Engineer: The target is a GIY-YIG nuclease from Pseudomonadota, possibly just one domain of it: MKRQPTVYILASKGNGTLYTGVTSDLVKRVWQHREELAEGFTKKYSVKTLVWFEQHSTMETAITSEKLIKNWKRAWKIRLIKESNPEWRDLYQEIL
The starting nanobody is: QVQLQESGGGLVQPGGSLRLSCAASGRTFSIFAMGWFRQAPGKGREFVASIGLIDNITDYTDSVKGRFTISRDNAKNTMYLQMNNLKPEDTATYYCARGRGLIALSSEEKYRHWGQGTQVTVSS

In silico complex, binder last:
């Protein structure tokens, strides 16, 4: 996929622990999470499966989206994911 | 399940105004981008306007810029299309649609849920 500002959600499993992030390079960032090379929450709780993402034209709107999603109720995050990914598929192969 | 219902259509003279409403039922209206599309007799459905969640980003097809204004009221789960200076070529069935994400999009295939449509007829 083309490198663009992107907001994304990782899950530990279907309906599992969720992590919201933002990056300018989704493929590299998700690879880092899958290899547990990024320190912090996702490594600590093995949250590494890409389950949702949205590409933006600017980093500003991607960061704003990330901050908004982080403050959502869990139910809203799940609704967002299941709208396009009801089976909680690992999307990593689809972005390569 | 999400259900969308358009209202506010009708018959109006050229130069007139109408305000369309799109009421959403179901959960989480406020987290998705929304759009208006229209279909004239014998033609395909075309993009009119969209509104994203983030920074109130809006987009319009060129033929309606400056005349139409899209807005949303998340407390009422309602999206609006204010249509001013209406022209005969605006005659169509207008559909509201809900997207799959947060940002405004103009492509029909990016929208999952659709209303039944409301007729707008601009004729002298």
């Amino acid at each position: 996929m083309k490198r663009q500002p992107t907001v994304y959600i990782l899950a530990s499993k279907g309906n599992g622990t969720l992590y919201t992030g933002v990056t300018s390079d989704l493929v590299k960032r998700v690879w880092q999470h899958r290899e547990e090379l990024a320190e912090g929450f996702t490594k600590k709780y093995s949250v590494k499966t890409l389950v949702w993402f949205e590409q933006h034209s600017t980093m500003e709107t991607a960061i704003t989206s990330e901050k908004l999603i982080k403050n959502w109720k869990r139910a809203w995050k799940i609704r967002l994911i299941k709208e396009s990914n009801p089976e909680w598929r690992d999307l990593y192969q689809e972005i390569l | 399940q999400v259900q969308l219902q358009e209202s506010g259509g009708g018959l109006v003279q050229p130069g007139g105004s109408l305000r369309l409403s799109c009421a959403a039922s179901g959960r989480t209206f406020s987290i998705f981008a929304m759009g208006w599309f229209r279909q004239a007799p014998g033609k395909g459905r075309e993009f009119v306007a969209s509104i994203g969640l983030i920074d109130n980003i809006t987009d319009y097809t060129d033929s309606v810029k400056g005349r139409f204004t899209i807005s949303r009221d998340n407390a009422k789960n309602t999206m609006y299309l204010q249509m001013n200076n209406l022209k005969p070529e605006d005659t169509a069935t207008y559909y509201c649609a809900r997207g799959r994400g947060l940002i405004a999009l103009s492509s029909e295939e990016k929208y999952r849920h659709w209303g039944q449509g409301t007729q707008v007829t601009v004729s002298s």
Where do they meet?

Analyst: On a largely helical face, with each chain numbered sequentially. The binder's CDR1 lies against target Trp72, Trp76, Arg79, Leu80 and Glu83, and CDR2 against Thr64, Ser65, Leu68 and Trp72. CDR3 reaches strand residues Trp52 and Glu54, along with His56, Ile69, Trp72, Leu80 and Glu83. All structures and outcomes here are computed, with no affinity measurements behind them.

Engineer: Take Arg100→Ile in the binder's CDR3. The arginine only grazes target Trp52, Leu80 and Glu83.

Analyst: Predicted affinity increases, making this the parent. Ile100 packs against Glu83, though binder Leu102 loses Trp52 and Leu80. A compact side chain probably fits better than a long, charged one that forms no salt bridge.

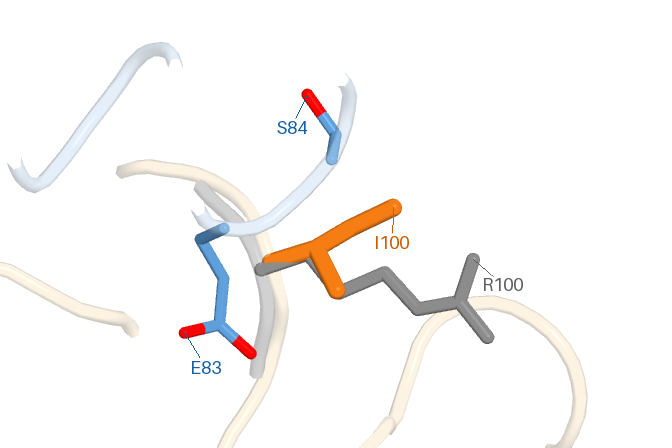
Arg100→Ile near target Glu83 and Ser84, with the old side chain gray, the new one orange and target residues blue. In every panel, a dashed line is a polar contact in that particular model; the text follows the consensus of the predictions, so the two can differ.

Engineer: What about Ile57→Asp in CDR2, where the isoleucine brushes target Thr61?

Analyst: It is expected to help, and is carried forward. Asp57 has no lasting target contact. Binder Ile54 trades Ser65 for Thr61, Leu53 loses Leu68, and Leu102 regains Trp52 and Leu80. The benefit may be indirect, through a repositioned loop.

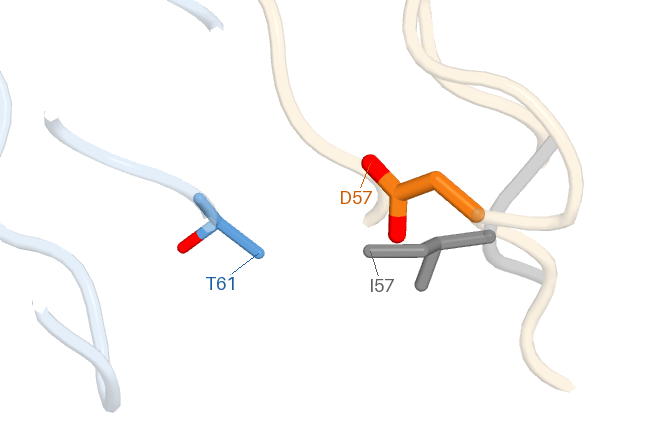
Ile57→Asp beside target Thr61.

Engineer: And Leu102→Glu? This CDR3 leucine rests on target Trp52, Ser65, Ile69, Trp72 and Leu80, and its backbone hydrogen-bonds to Glu54.

Analyst: Predicted affinity decreases sharply, and the mutant cannot be placed reliably. Burying a charge in a mostly hydrophobic pocket beside Glu54 is probably costly.

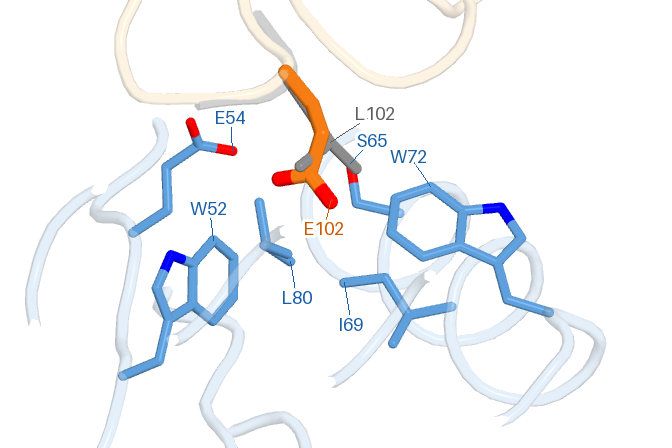
Leu102→Glu overlaid on the parent's pose, among target Trp52, Glu54, Ile69, Trp72 and Leu80.

Engineer: How does Ile31→Val + Leu53→Ile fare? In CDR1, Ile31 touches target Trp72, Trp76, Arg79 and Leu80; in CDR2, Leu53 touches Trp72.

Analyst: This is a better predicted binder and becomes the parent. Val31 gives up only Arg79, while Ile53 adds Leu68. Binder Ser30 gains Trp76, and Leu102 packs on Glu54 instead of Ser65 and Trp72. The pair may fit the hydrophobic surface more closely, but neither change can be credited alone.

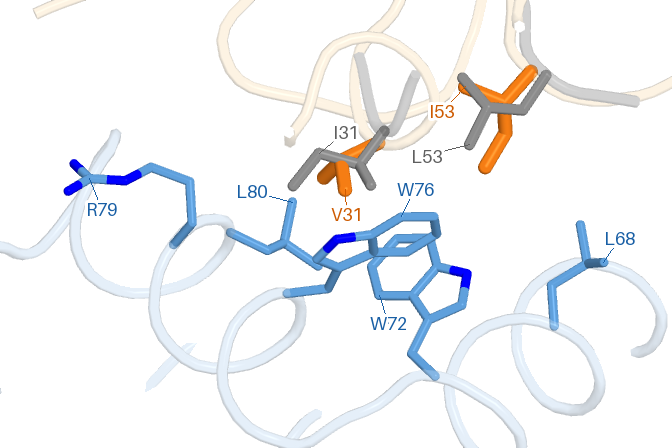
Ile31→Val + Leu53→Ile with target Leu68, Trp72, Trp76, Arg79 and Leu80.

Engineer: Consider Ser30→Ala + Phe32→Tyr in CDR1. The serine meets target Trp76, and the phenylalanine lies on Arg79, Leu80 and Glu83.

Analyst: Together they are expected to hurt. Ala30 keeps Trp76. Tyr32 keeps Leu80 and Glu83, but replaces packing on Arg79 with a hydrogen bond to its backbone. That may be a poor trade, though the two changes are confounded.

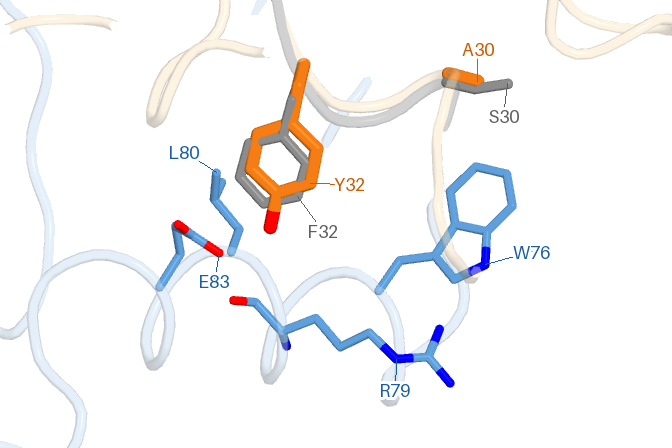
Ser30→Ala + Phe32→Tyr against target Trp76, Arg79, Leu80 and Glu83.

Engineer: Arg98 in CDR3 forms a salt bridge with target Glu83. What does Arg98→Leu do?

Analyst: Predicted affinity decreases. Leu98 makes no persistent contact with the target, so the lost charge pairing is the likely cause.

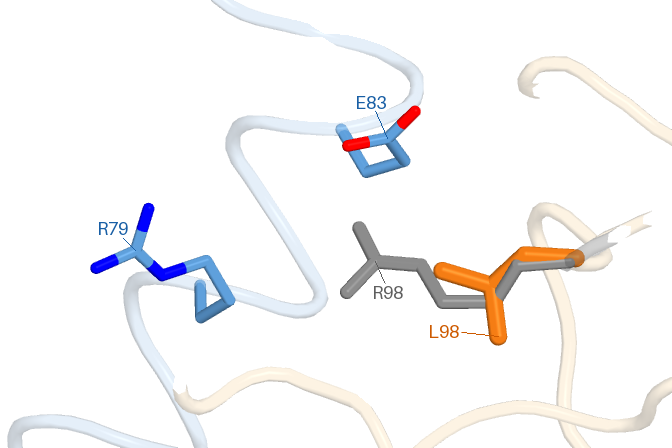
Arg98→Leu near target Arg79 and Glu83.

Engineer: What of Ile53→Tyr + Gly101→His? Ile53 sits on target Leu68 and Trp72, while Gly101 in CDR3 skims Glu54.

Analyst: The mutant is a much poorer predicted binder, with no dependable placement. Both changes add bulk, and either could crowd the interface.

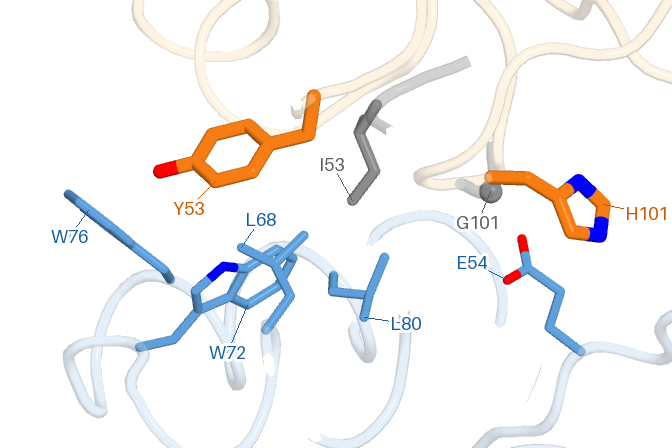
Ile53→Tyr + Gly101→His with target Glu54, Leu68 and Trp72.

Engineer: And Ile54→Leu? That CDR2 isoleucine covers target Thr61, Thr64 and Ser65.

Analyst: Predicted affinity is essentially unchanged, so the parent stays. Leu54 holds both threonines and drops Ser65, suggesting some freedom in side-chain shape.

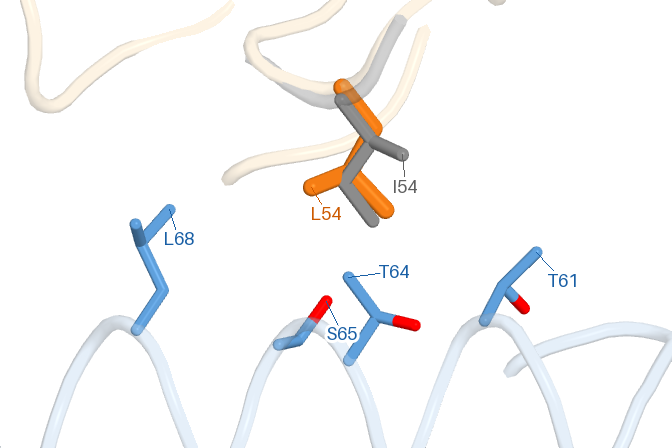
Ile54→Leu beside target Thr61, Thr64 and Ser65.

Engineer: Take Leu102→Phe. The leucine now packs against target Trp52, Glu54, Ile69 and Leu80, with its backbone still bonded to Glu54.

Analyst: That is expected to hurt badly, and no trustworthy binding geometry emerges. The ring may be too large or rigid. Together with the glutamate mutant, it suggests that this pocket selects for shape as well as hydrophobicity.

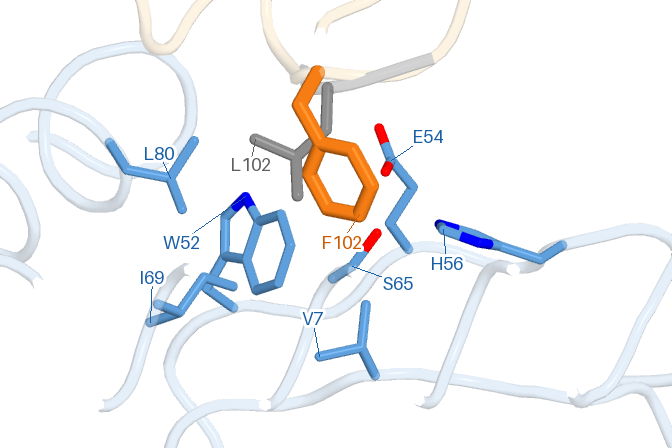
Leu102→Phe overlaid on the parent's pose, among target Trp52, Glu54, Ile69 and Leu80.

Engineer: How about Ile53→Val, at the contact with target Leu68 and Trp72?

Analyst: It is about level with the parent in predicted affinity, and is not kept. Val53 retains only Leu68. Binder Leu102 picks up Ser65 and Trp72 while losing its packing on Glu54, which may compensate.

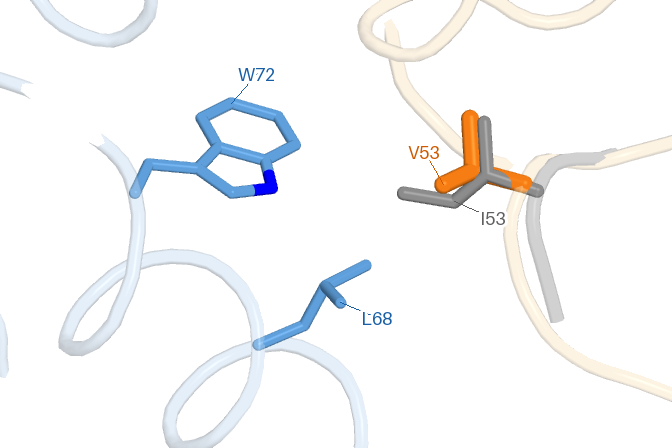
Ile53→Val with target Leu68 and Trp72.

Engineer: What happens with Gly101→Ile, where the glycine hardly reaches target Glu54?

Analyst: Predicted affinity decreases steeply. Ile101 still only grazes Glu54, while binder Ile103 loses Glu54 and Ser30 loses Trp76. The loop may need glycine's small size or backbone freedom, which would also fit the mutant carrying His101.

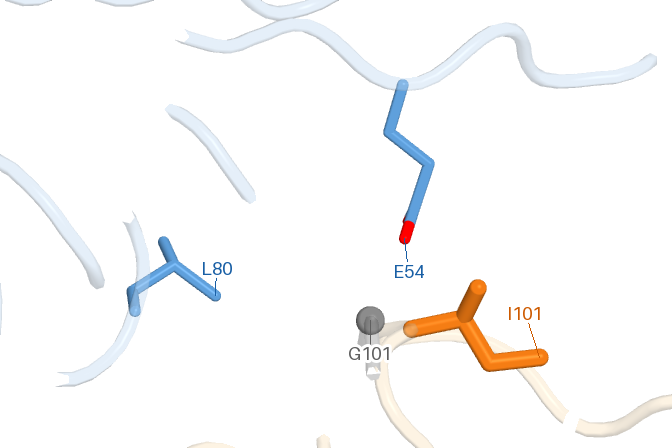
Gly101→Ile near target Glu54 and Leu80.

Engineer: Arg112 in CDR3 hydrogen-bonds to the backbone of target Glu83. What about Arg112→Asn?

Analyst: The prediction hardly moves, and the parent stands. Asn112 hydrogen-bonds to Glu83 and packs against it, while binder Ile100 loses that contact. A neutral polar residue seems sufficient here.

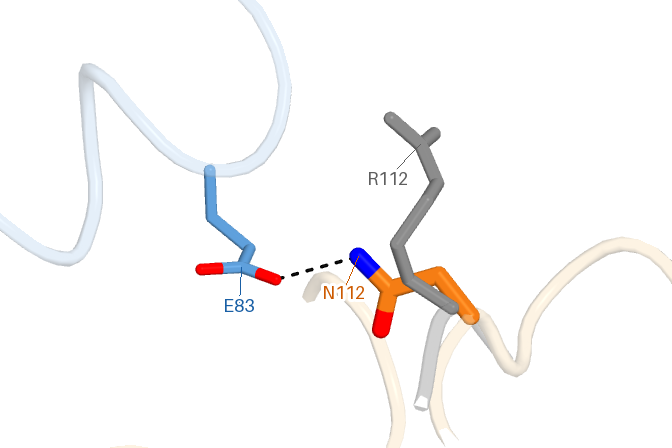
Arg112→Asn beside target Glu83.

Engineer: And Phe32→Tyr alone, where the ring lies on target Arg79, Leu80 and Glu83?

Analyst: It is a far poorer predicted binder. Tyr32 keeps only Glu83, and binder Ser30 loses Trp76, although Arg112 gains a salt bridge with Glu83. The hydroxyl probably disturbs the ring's seating. Why the penalty is milder alongside Ala30 is uncertain.

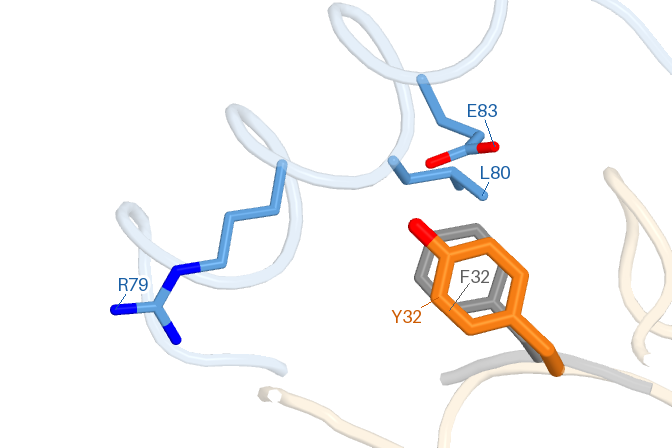
Phe32→Tyr against target Arg79, Leu80 and Glu83.

Engineer: Consider Ile54→Val + Ile103→Ala. Ile54 touches target Thr61, Thr64 and Ser65; Ile103 in CDR3 touches Glu54 and His56.

Analyst: The pair is expected to hurt. Val54 loses Thr61, and Ala103 has just a backbone hydrogen bond to Glu54. Binder Arg112 gains a salt bridge with Glu83, but Arg98 approaches the like-charged Arg79. Reduced packing is a plausible cause, with neither change isolated.

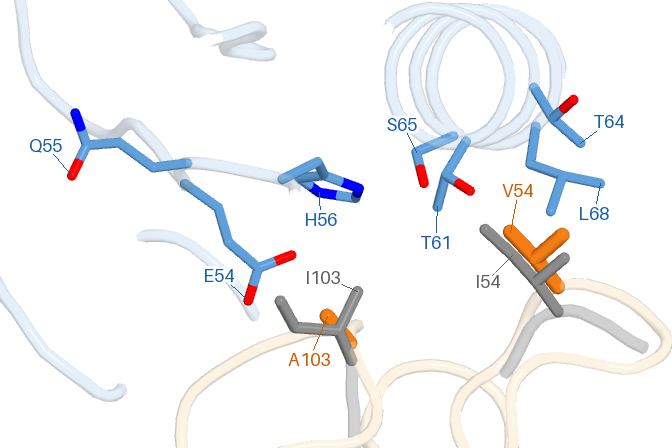
Ile54→Val + Ile103→Ala with target Glu54, His56, Thr61, Thr64 and Ser65.

Engineer: What does Phe32→Asn do at that same contact with target Arg79, Leu80 and Glu83?

Analyst: Predicted affinity decreases greatly. Asn32 hydrogen-bonds to Glu83, but elsewhere in CDR1, Thr28 loses Arg79, Ser30 loses Trp76 and Val31 loses Leu80. The nonpolar ring appears to anchor the loop.

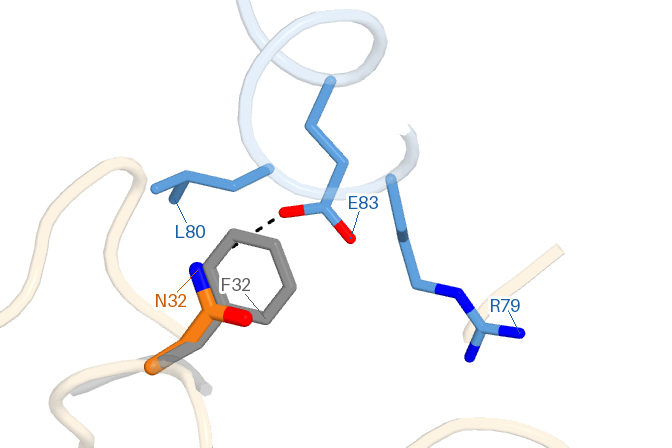
Phe32→Asn near target Arg79, Leu80 and Glu83.

Engineer: And Ile100→Leu, where the isoleucine leans on target Glu83?

Analyst: It is expected to make little difference, so the parent remains. Leu100 also packs on Glu83, and either aliphatic shape seems to fit.

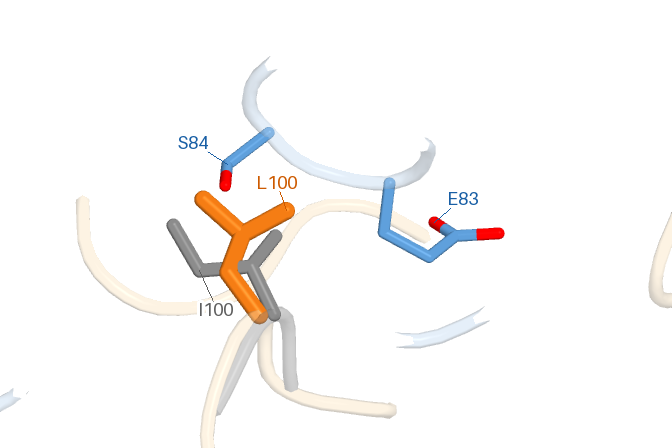
Ile100→Leu beside target Glu83 and Ser84.

Engineer: Which design is best overall?

Analyst: The one carrying Ile31→Val + Leu53→Ile + Ile57→Asp + Arg100→Ile, a far better predicted binder than the start, with a confidently modelled interface. Its sequence is: QVQLQESGGGLVQPGGSLRLSCAASGRTFSVFAMGWFRQAPGKGREFVASIGIIDNDTDYTDSVKGRFTISRDNAKNTMYLQMNNLKPEDTATYYCARGIGLIALSSEEKYRHWGQGTQVTVSS

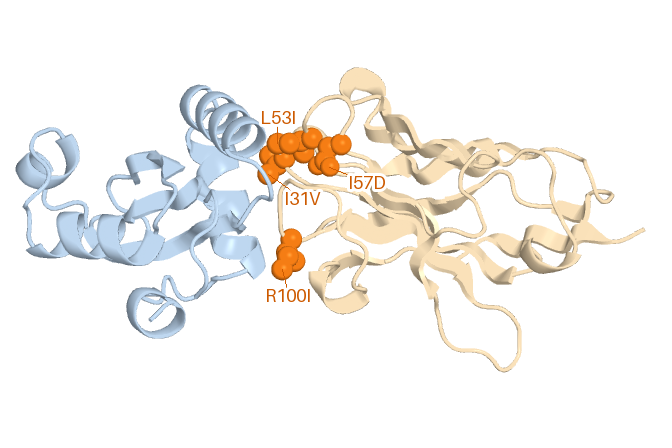
The final complex, with the target pale blue, the binder pale orange and side chains that differ from the start as orange spheres.

Engineer: What does this target want from a binder?

Analyst: The predictions favor well-fitted hydrophobic side chains: Leu102 in the pocket of target Trp52, Ile69 and Leu80, and Phe32 across target Arg79, Leu80 and Glu83. Around them, they favor modest aliphatic residues at binder positions 31, 53, 54 and 100, with Ile103 probably worth keeping against target Glu54 and His56.

They also favor Arg98 pairing with target Glu83, glycine at binder position 101, and aspartate over isoleucine at 57, while 112 accepts arginine or asparagine. They argue against charge or an aromatic ring at 102, polar groups at 32, bulk at 101, and shrinking 54 and 103 together.